User: Which surface of the target does this nanobody cover? The target is a GNAT family acetyltransferase from the Terrabacteria group.

Target sequence: MSELVVIREMQEKDILALDTQFVQQGWPSRQEILMNYLEEQLVKQRTVFVAEKKATLLGYVTLLPLAKEGPFKNLYPEIADFNVFLPFQKQGVGRLLLNRAENVAKSYADTVSLGVGLHPGYGAAQRLYIKQGYVPDGSGVWFQNKQLKPNERCVNDDELVLYLSKKL

Starting nanobody: QVKLEESGGGLVQAGGSLRLSCAASGRTDSINLMGWFRQTPGKERELVAAIIISRNRIHYADSVKGRFTISRDNAKSTVYLQMNSLKPEDTAVYYCAAHLRDESGFYWGPGTQVTVSS

Computed backbone of the complex, before any changes:
Amino acid sequence: MSELVVIREMQEKDILALDTQFVQQGWPSRQEILMNYLEEQLVKQRTVFVAEKKATLLGYVTLLPLAKEGPFKNLYPEIADFNVFLPFQKQGVGRLLLNRAENVAKSYADTVSLGVGLHPGYGAAQRLYIKQGYVPDGSGVWFQNKQLKPNERCVNDDELVLYLSKKL
Amino acid sequence: QVKLEESGGGLVQAGGSLRLSCAASGRTDSINLMGWFRQTPGKERELVAAIIISRNRIHYADSVKGRFTISRDNAKSTVYLQMNSLKPEDTAVYYCAAHLRDESGFYWGPGTQVTVSS
């Protein structure tokens, strides 16, 4: 029997299981952040999609109806906080999560956007987004929610972001 | 099992203020969200402001941030919406809403009309 990955909306019961995956990877707990996402989902300010196989949560992604920062602020929906847990990477899970978020965004928008970090930890995500058809918007990099000027100093951390978009 | 009664709507000039109240009765100790949604003709109800009671977290629609303030009287299961710097775009029917943990739907009040004239 083929074991299928199911993409569905996050439920409250998923928060502990997702958080356990973060902690098991040696990453800080995200329980408070995930509770905030559930609240935002209830009031339709964010949707969270989880990937599940045989009651195991493999990863998640969120979708904002409109981007709140960056060059696409108030223009396009934004895919944000995309995570596939380490044991489940390179198995097509990320593509399934992106496809579901894109399909939902397509019901109300013709373009979807995202931001990606620039340090090496984001290399796989950058490659996936390019292969999935995302292209840079042309505004250059953004640091701490502001467009970075030529020769301006920054830190190559998670707040240094390149924004991409995809026509749906 | 939960009943919501709104008050405070009406007609106000642009730039003015209005205060909405919503009192809950029934299973009020089970309510985890109270707040306000609004609807204009031909559109779906949209969030205005909501309080997540268990975590004391407040959510606002971007269009009202800085102008509207939601607050709660814990003792009376009542929420208030202070609406300042009102614009004609704020004209809508405002609905009080409540959500109980472990239920799939919202409880709604009958709605109160807010009309902002220029």

Expert: Mainly a helical face, where the target's hydrophobic M35, L42 and V43 lie beside polar N36 and acidic E39. The binder's CDR2 arginines, R55 and R57, form salt bridges with E39, while its L33, H99 and F106 gather around L42. Binder R101 pairs with target E12. Numbering is sequential along each chain, not an antibody scheme. Every structure and binding outcome here is computed, not measured.

User: Does R57N with F106W strengthen how the binder holds onto the target?

Expert: No, predicted binding gets much weaker than for the starting design, our first reference. The variant has no reliable pose. Asparagine cannot reproduce R57's salt bridge to target E39, and tryptophan may crowd target L42, so either substitution could be responsible.

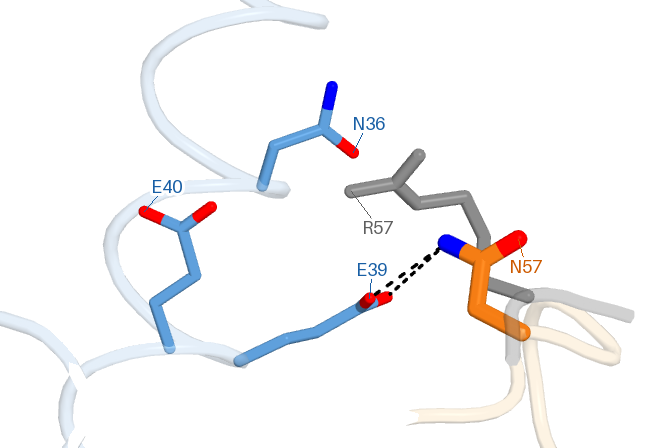
R57N beside target N36, E39 and E40, with the old side chain gray, the new one orange and target residues blue. Each close-up shows one of several predicted models, with close polar atoms joined by dashes; the discussion ignores those that don't recur across predictions.

User: Does the L33F, R55K, F106L variant weaken or strengthen the association?

Expert: It weakens it greatly in the prediction, with no convincing placement. Binder L33 in CDR1 and F106 in CDR3 both rest on target L42, so their shared fit may be disturbed. Lysine keeps R55's charge but may miss its hydrogen bond to target N36.

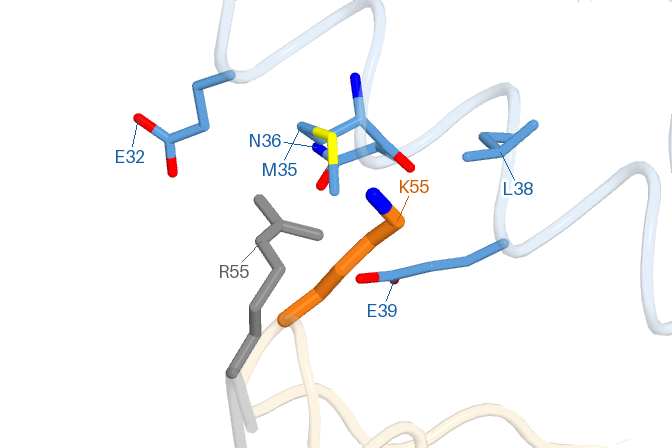
R55K, with the variant laid onto the reference pose, near target E32, M35, N36, L38 and E39.

User: Suppose someone swaps in I52V, R55K and R57N. Would that be an upgrade?

Expert: No, a large predicted downgrade. All three original CDR2 residues touch target E39, and all three replacements are shorter. Lost reach and charge are plausible causes, though the new contacts are uncertain.

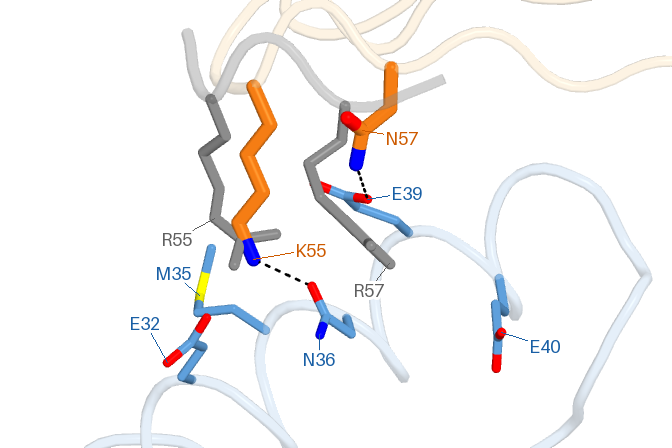
R55K and R57N with target E32, M35, N36, E39 and E40.

User: What happens to binding if we go with I52L and R101K?

Expert: Modelled binding gets far weaker. In the reference, I52 lies against target E39 and R101 forms a salt bridge with target E12. Both substitutions are conservative, and without a dependable pose the contacts do not explain the drop.

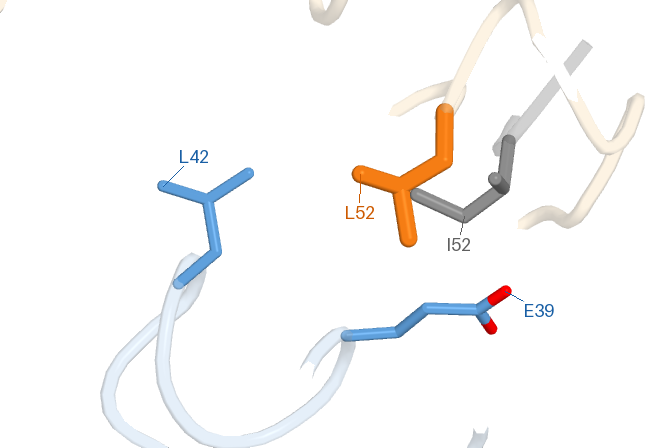
I52L with target E39 and L42.

User: True or false: I52F with H99S would boost affinity.

Expert: False; predicted affinity goes down sharply, and no clear binding mode emerges. Phenylalanine may be too bulky beside target E39, while serine removes the CDR3 ring that rests on target L42.

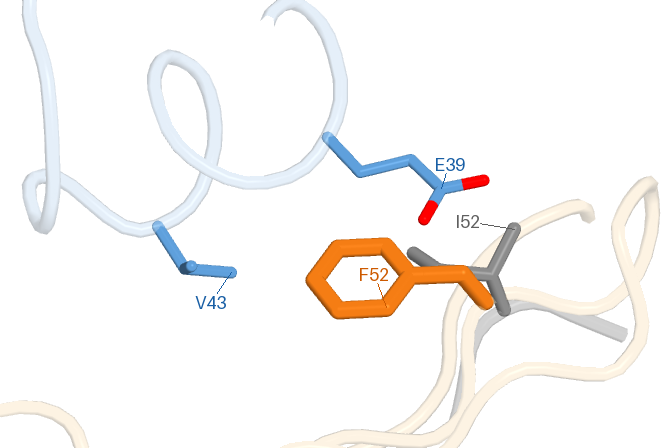
I52F, with the variant overlaid on the reference pose, near target E39 and V43.

User: Up, down or flat: how does the L33F, R55W variant affect binding?

Expert: Up, by prediction, making it the new reference. F33 keeps the contact with target L42. W55 gives up arginine's polar bonds to target N36 and E39 and lies on the target's hydrophobic I15, M35 and L38, suggesting that this position needs no charge.

The pose also shifts. Binder N32 and S54 gain hydrogen bonds to target E12, binder F106 reaches target K44, and binder Y60 loses its backbone hydrogen bond to target Q45. Neither substitution can take sole credit.

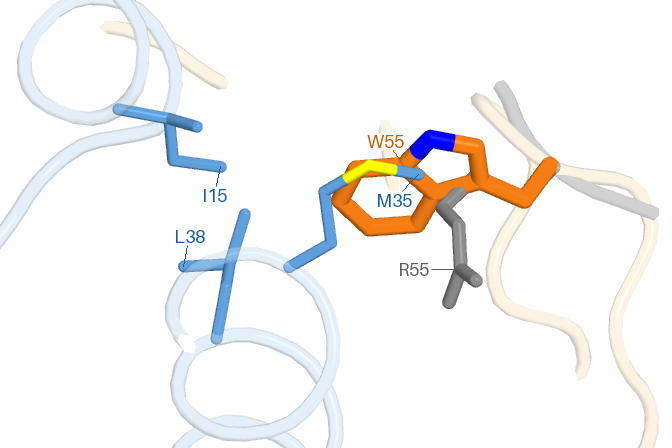
R55W, with the old binder laid onto the new pose, beside target I15, M35 and L38.

User: Does adding I52Y and F106M strengthen the hold?

Expert: No, computed binding gets much weaker and the pose becomes uncertain. I52 now sits against target E39 and L42, where tyrosine may not fit. Methionine replaces F106's flat ring, which lies on target L42 and K44, with a flexible chain.

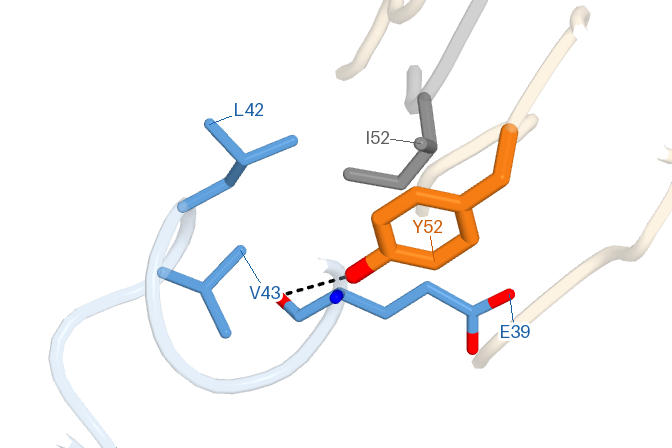
I52Y with target E39, L42 and V43.

User: Does the S30D, W55L, S104Y variant weaken or strengthen the association?

Expert: It strengthens the predicted association, and all three substitutions carry forward. In CDR3, S104 only grazes target E9 and Q11, whereas Y104 lies against both and hydrogen bonds to Q11. Nearby, binder D102 picks up target K13. The smaller L55 keeps target M35 and meets E39 but no longer reaches I15.

Binder position 30 makes no lasting contact before or after. The tyrosine's added surface is a plausible contributor, though no variant isolates it.

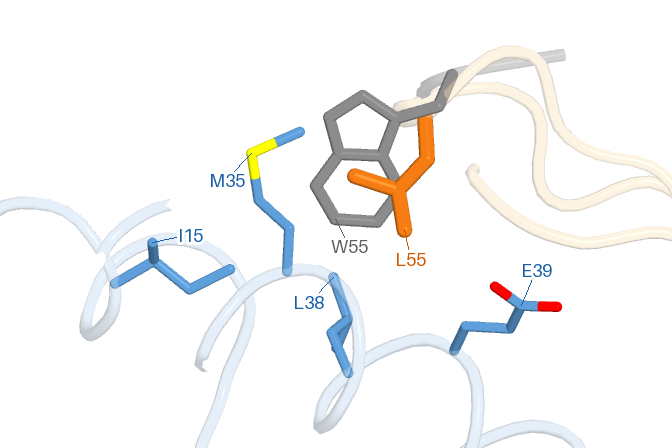
W55L with target I15, M35, L38 and E39.

User: Suppose someone swaps in I52L alone. Is that an upgrade?

Expert: Yes, a predicted upgrade, and the new reference. Leucine touches target E39 and L42 just as isoleucine does, and binder Y104 loses its hydrogen bond to target Q11, so the contacts do not explain the gain. Branching farther from the backbone may fit better here. The earlier loss involving I52L comes with R101K and a different background.

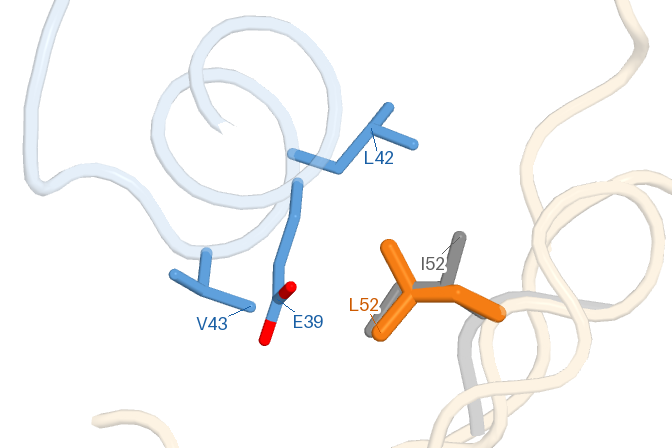
I52L with target E39, L42 and V43.

User: What happens if we go with S54R and Y104F?

Expert: Predicted binding gets far weaker, in a different pose. The reference's S54 hydrogen bonds to target E12; R54 instead engages target N36 and forms a salt bridge with E40. Y104 rests on target E9 and Q11 and hydrogen bonds to the E9 backbone; F104, lacking the hydroxyl, lies among target E12, I15, L16, Q31 and M35. These new contacts apparently fail to compensate for the lost arrangement.

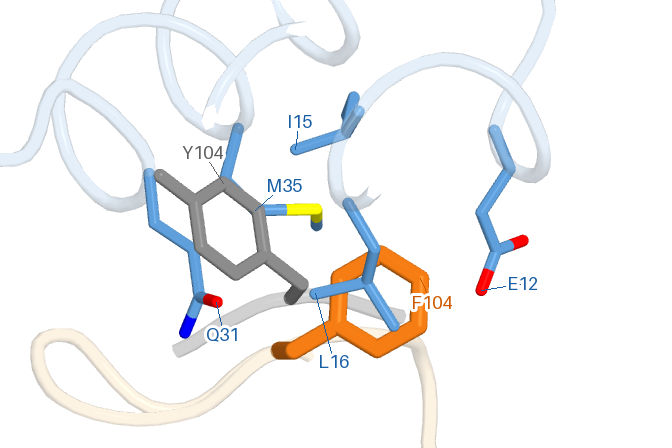
Y104F, with the old binder laid onto the new pose, among target E12, I15, L16, Q31 and M35.

User: True or false: S54P with L55Y would boost affinity.

Expert: False; expected affinity falls a long way. Proline lacks serine's hydroxyl and loses the bond to target E12. L55 nestles against target M35, L38 and E39 in this reference, but Y55 only brushes E39. Binder R57 gains packing on that glutamate, yet binder N32 and H59 lose their hydrogen bonds to target E12 and E39, respectively, suggesting a wider disturbance.

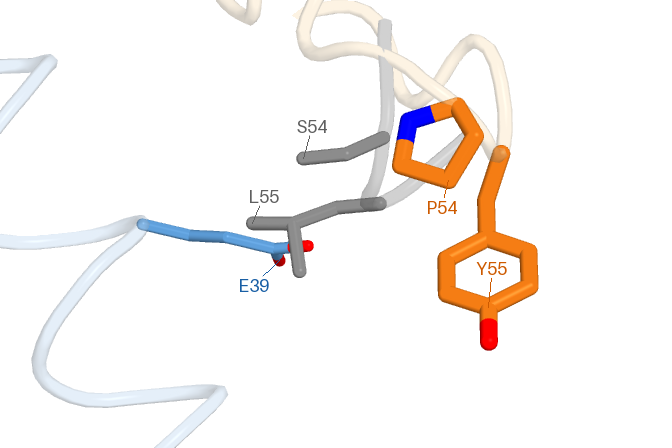
L55Y and S54P, with the old binder laid onto the new pose, near target E39.

User: Up, down or flat for L52G with H99R?

Expert: Down, steeply, in the prediction, with no trustworthy pose. Both original residues touch target L42. Glycine removes a side chain and may loosen CDR2, while arginine brings a long, charged group toward that hydrophobic spot.

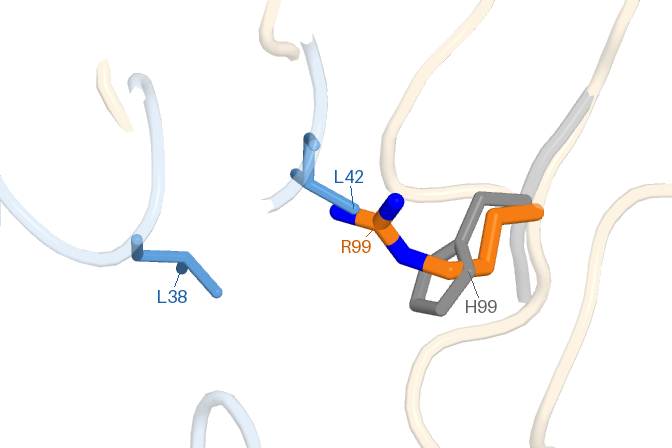
H99R, with the variant overlaid on the reference pose, near target L38 and L42.

User: Does R101K with F106H strengthen the binder's hold?

Expert: Yes, it strengthens modelled binding and becomes the reference. H106 keeps a ring against target L42 and K44 and adds a hydrogen bond to the L42 backbone, which phenylalanine's side chain cannot make. K101 gives up the salt bridge to target E12 and only skims Q11 and E12.

Binder F33 and framework F37 gain contact with target V43, and binder Y104 reaches target R8 while losing its bond to the E9 backbone. Binder D102 leaves target K13. The histidine's bond may help, but the two substitutions cannot be separated.

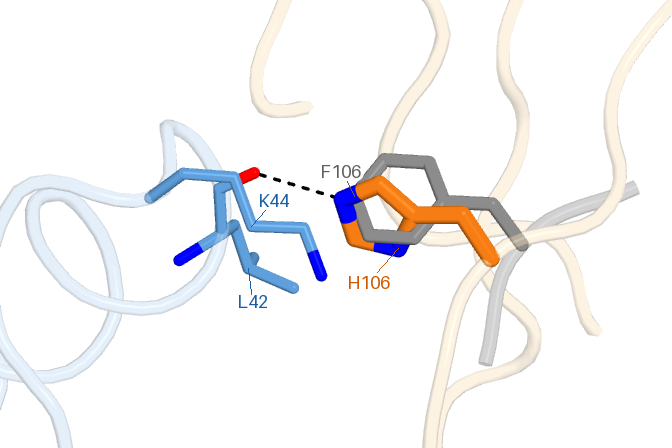
F106H with target L42 and K44.

User: Does the L52F, S54P variant weaken or strengthen the association?

Expert: It weakens the computed association severely, leaving the placement unresolved. Phenylalanine may overfill L52's space beside target E39 and L42, and proline removes S54's hydrogen bond to target E12 while constraining the loop.

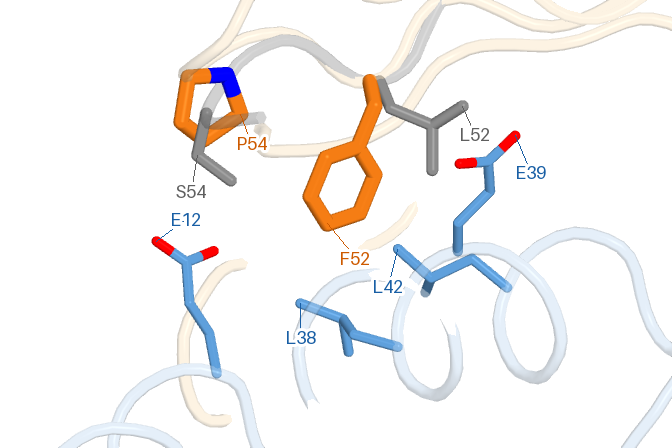
L52F and S54P, with the variant laid onto the reference pose, near target E12, L38, E39 and L42.

User: Suppose someone swaps in N32I and R57Y. Would that be an upgrade?

Expert: No, a major predicted downgrade, without a settled pose. Isoleucine's side chain cannot make N32's hydrogen bond to target E12. R57 forms salt bridges with target E32 and E39 and hydrogen bonds to N36, an acidic setting that probably suits neutral tyrosine less well.

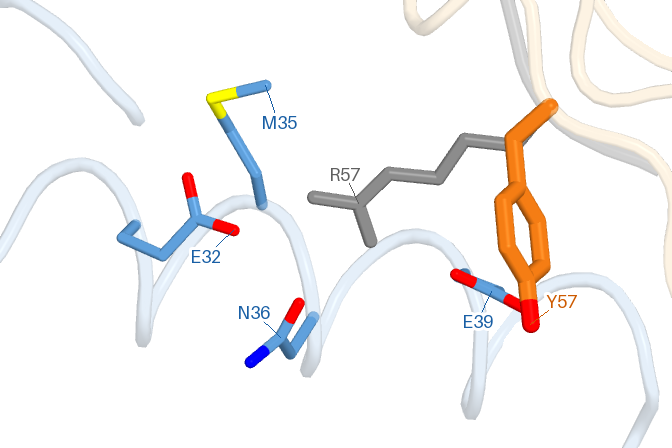
R57Y, with the variant overlaid on the reference pose, near target E32, M35, N36 and E39.

User: What happens with L52R and E103N?

Expert: Binding is predicted to get much weaker, and the new contacts are unclear. Binder E103 hardly meets target Q11, so suspicion falls more on L52R, though this is unproven. Arginine could pair with target E39, but may spoil the nonpolar fit against target L42.

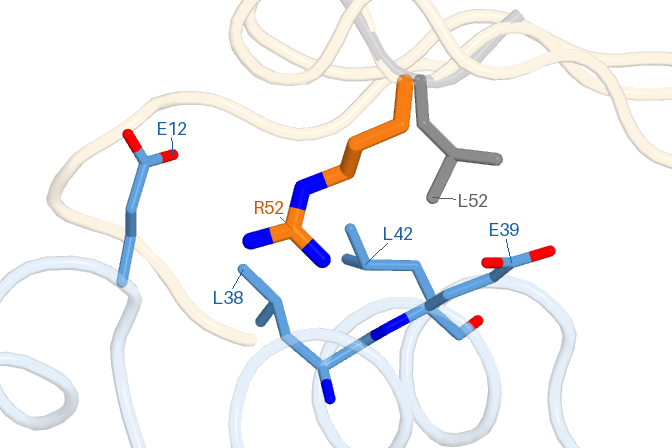
L52R, with the variant laid onto the reference pose, near target E12, L38, E39 and L42.

User: True or false: S54G with R57Y would boost affinity.

Expert: False; predicted affinity drops heavily, and the binder finds no definite position. The variant removes both the hydroxyl that bonds to target E12 and the positive charge facing target E32 and E39. Either loss could matter.

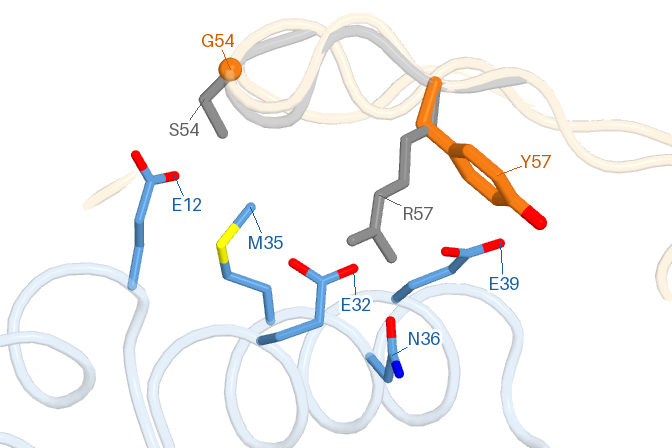
R57Y and S54G, with the variant overlaid on the reference pose, near target E12, E32, M35, N36 and E39.

User: Which design comes out best, and what does this target want from a binder?

Expert: The best carries S30D, L33F, I52L, R55L, R101K, S104Y and F106H. Its predicted binding is far better than the starting design's, and its interface is modelled with confidence.

Final sequence: QVKLEESGGGLVQAGGSLRLSCAASGRTDDINFMGWFRQTPGKERELVAAILISLNRIHYADSVKGRFTISRDNAKSTVYLQMNSLKPEDTAVYYCAAHLKDEYGHYWGPGTQVTVSS

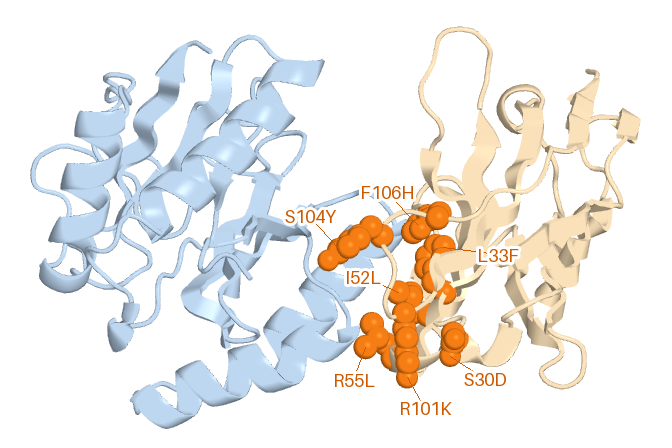
The whole final complex, with the target pale blue, the binder pale orange and side chains that differ from the start as orange spheres.

The predictions favor close packing around target L42 and V43, supplied by binder F33, F37, L47, L52 and H99, with H106 offering both a ring and a hydrogen bond to the target backbone. Leucine at binder position 52 is the only substitution shown to help on its own. At position 55, leucine or tryptophan can cover target M35 and L38, although the tyrosine variant does not.

Around that core, they favor polar partners for the target's glutamates: positively charged binder R57 for E32 and E39, binder H59 for E39, and the small hydrogen bonding side chains of binder N32 and S54 for E12. Binder Y104 extends the interface over target R8, E9 and Q11.

They argue against aromatic, charged or very small residues at binder position 52, and against replacing N32, S54, R57 or H99, though each warning rests on combined substitutions. Background also appears to matter: I52L with R101K sharply lowers predicted binding in the starting design, yet both belong to the best one.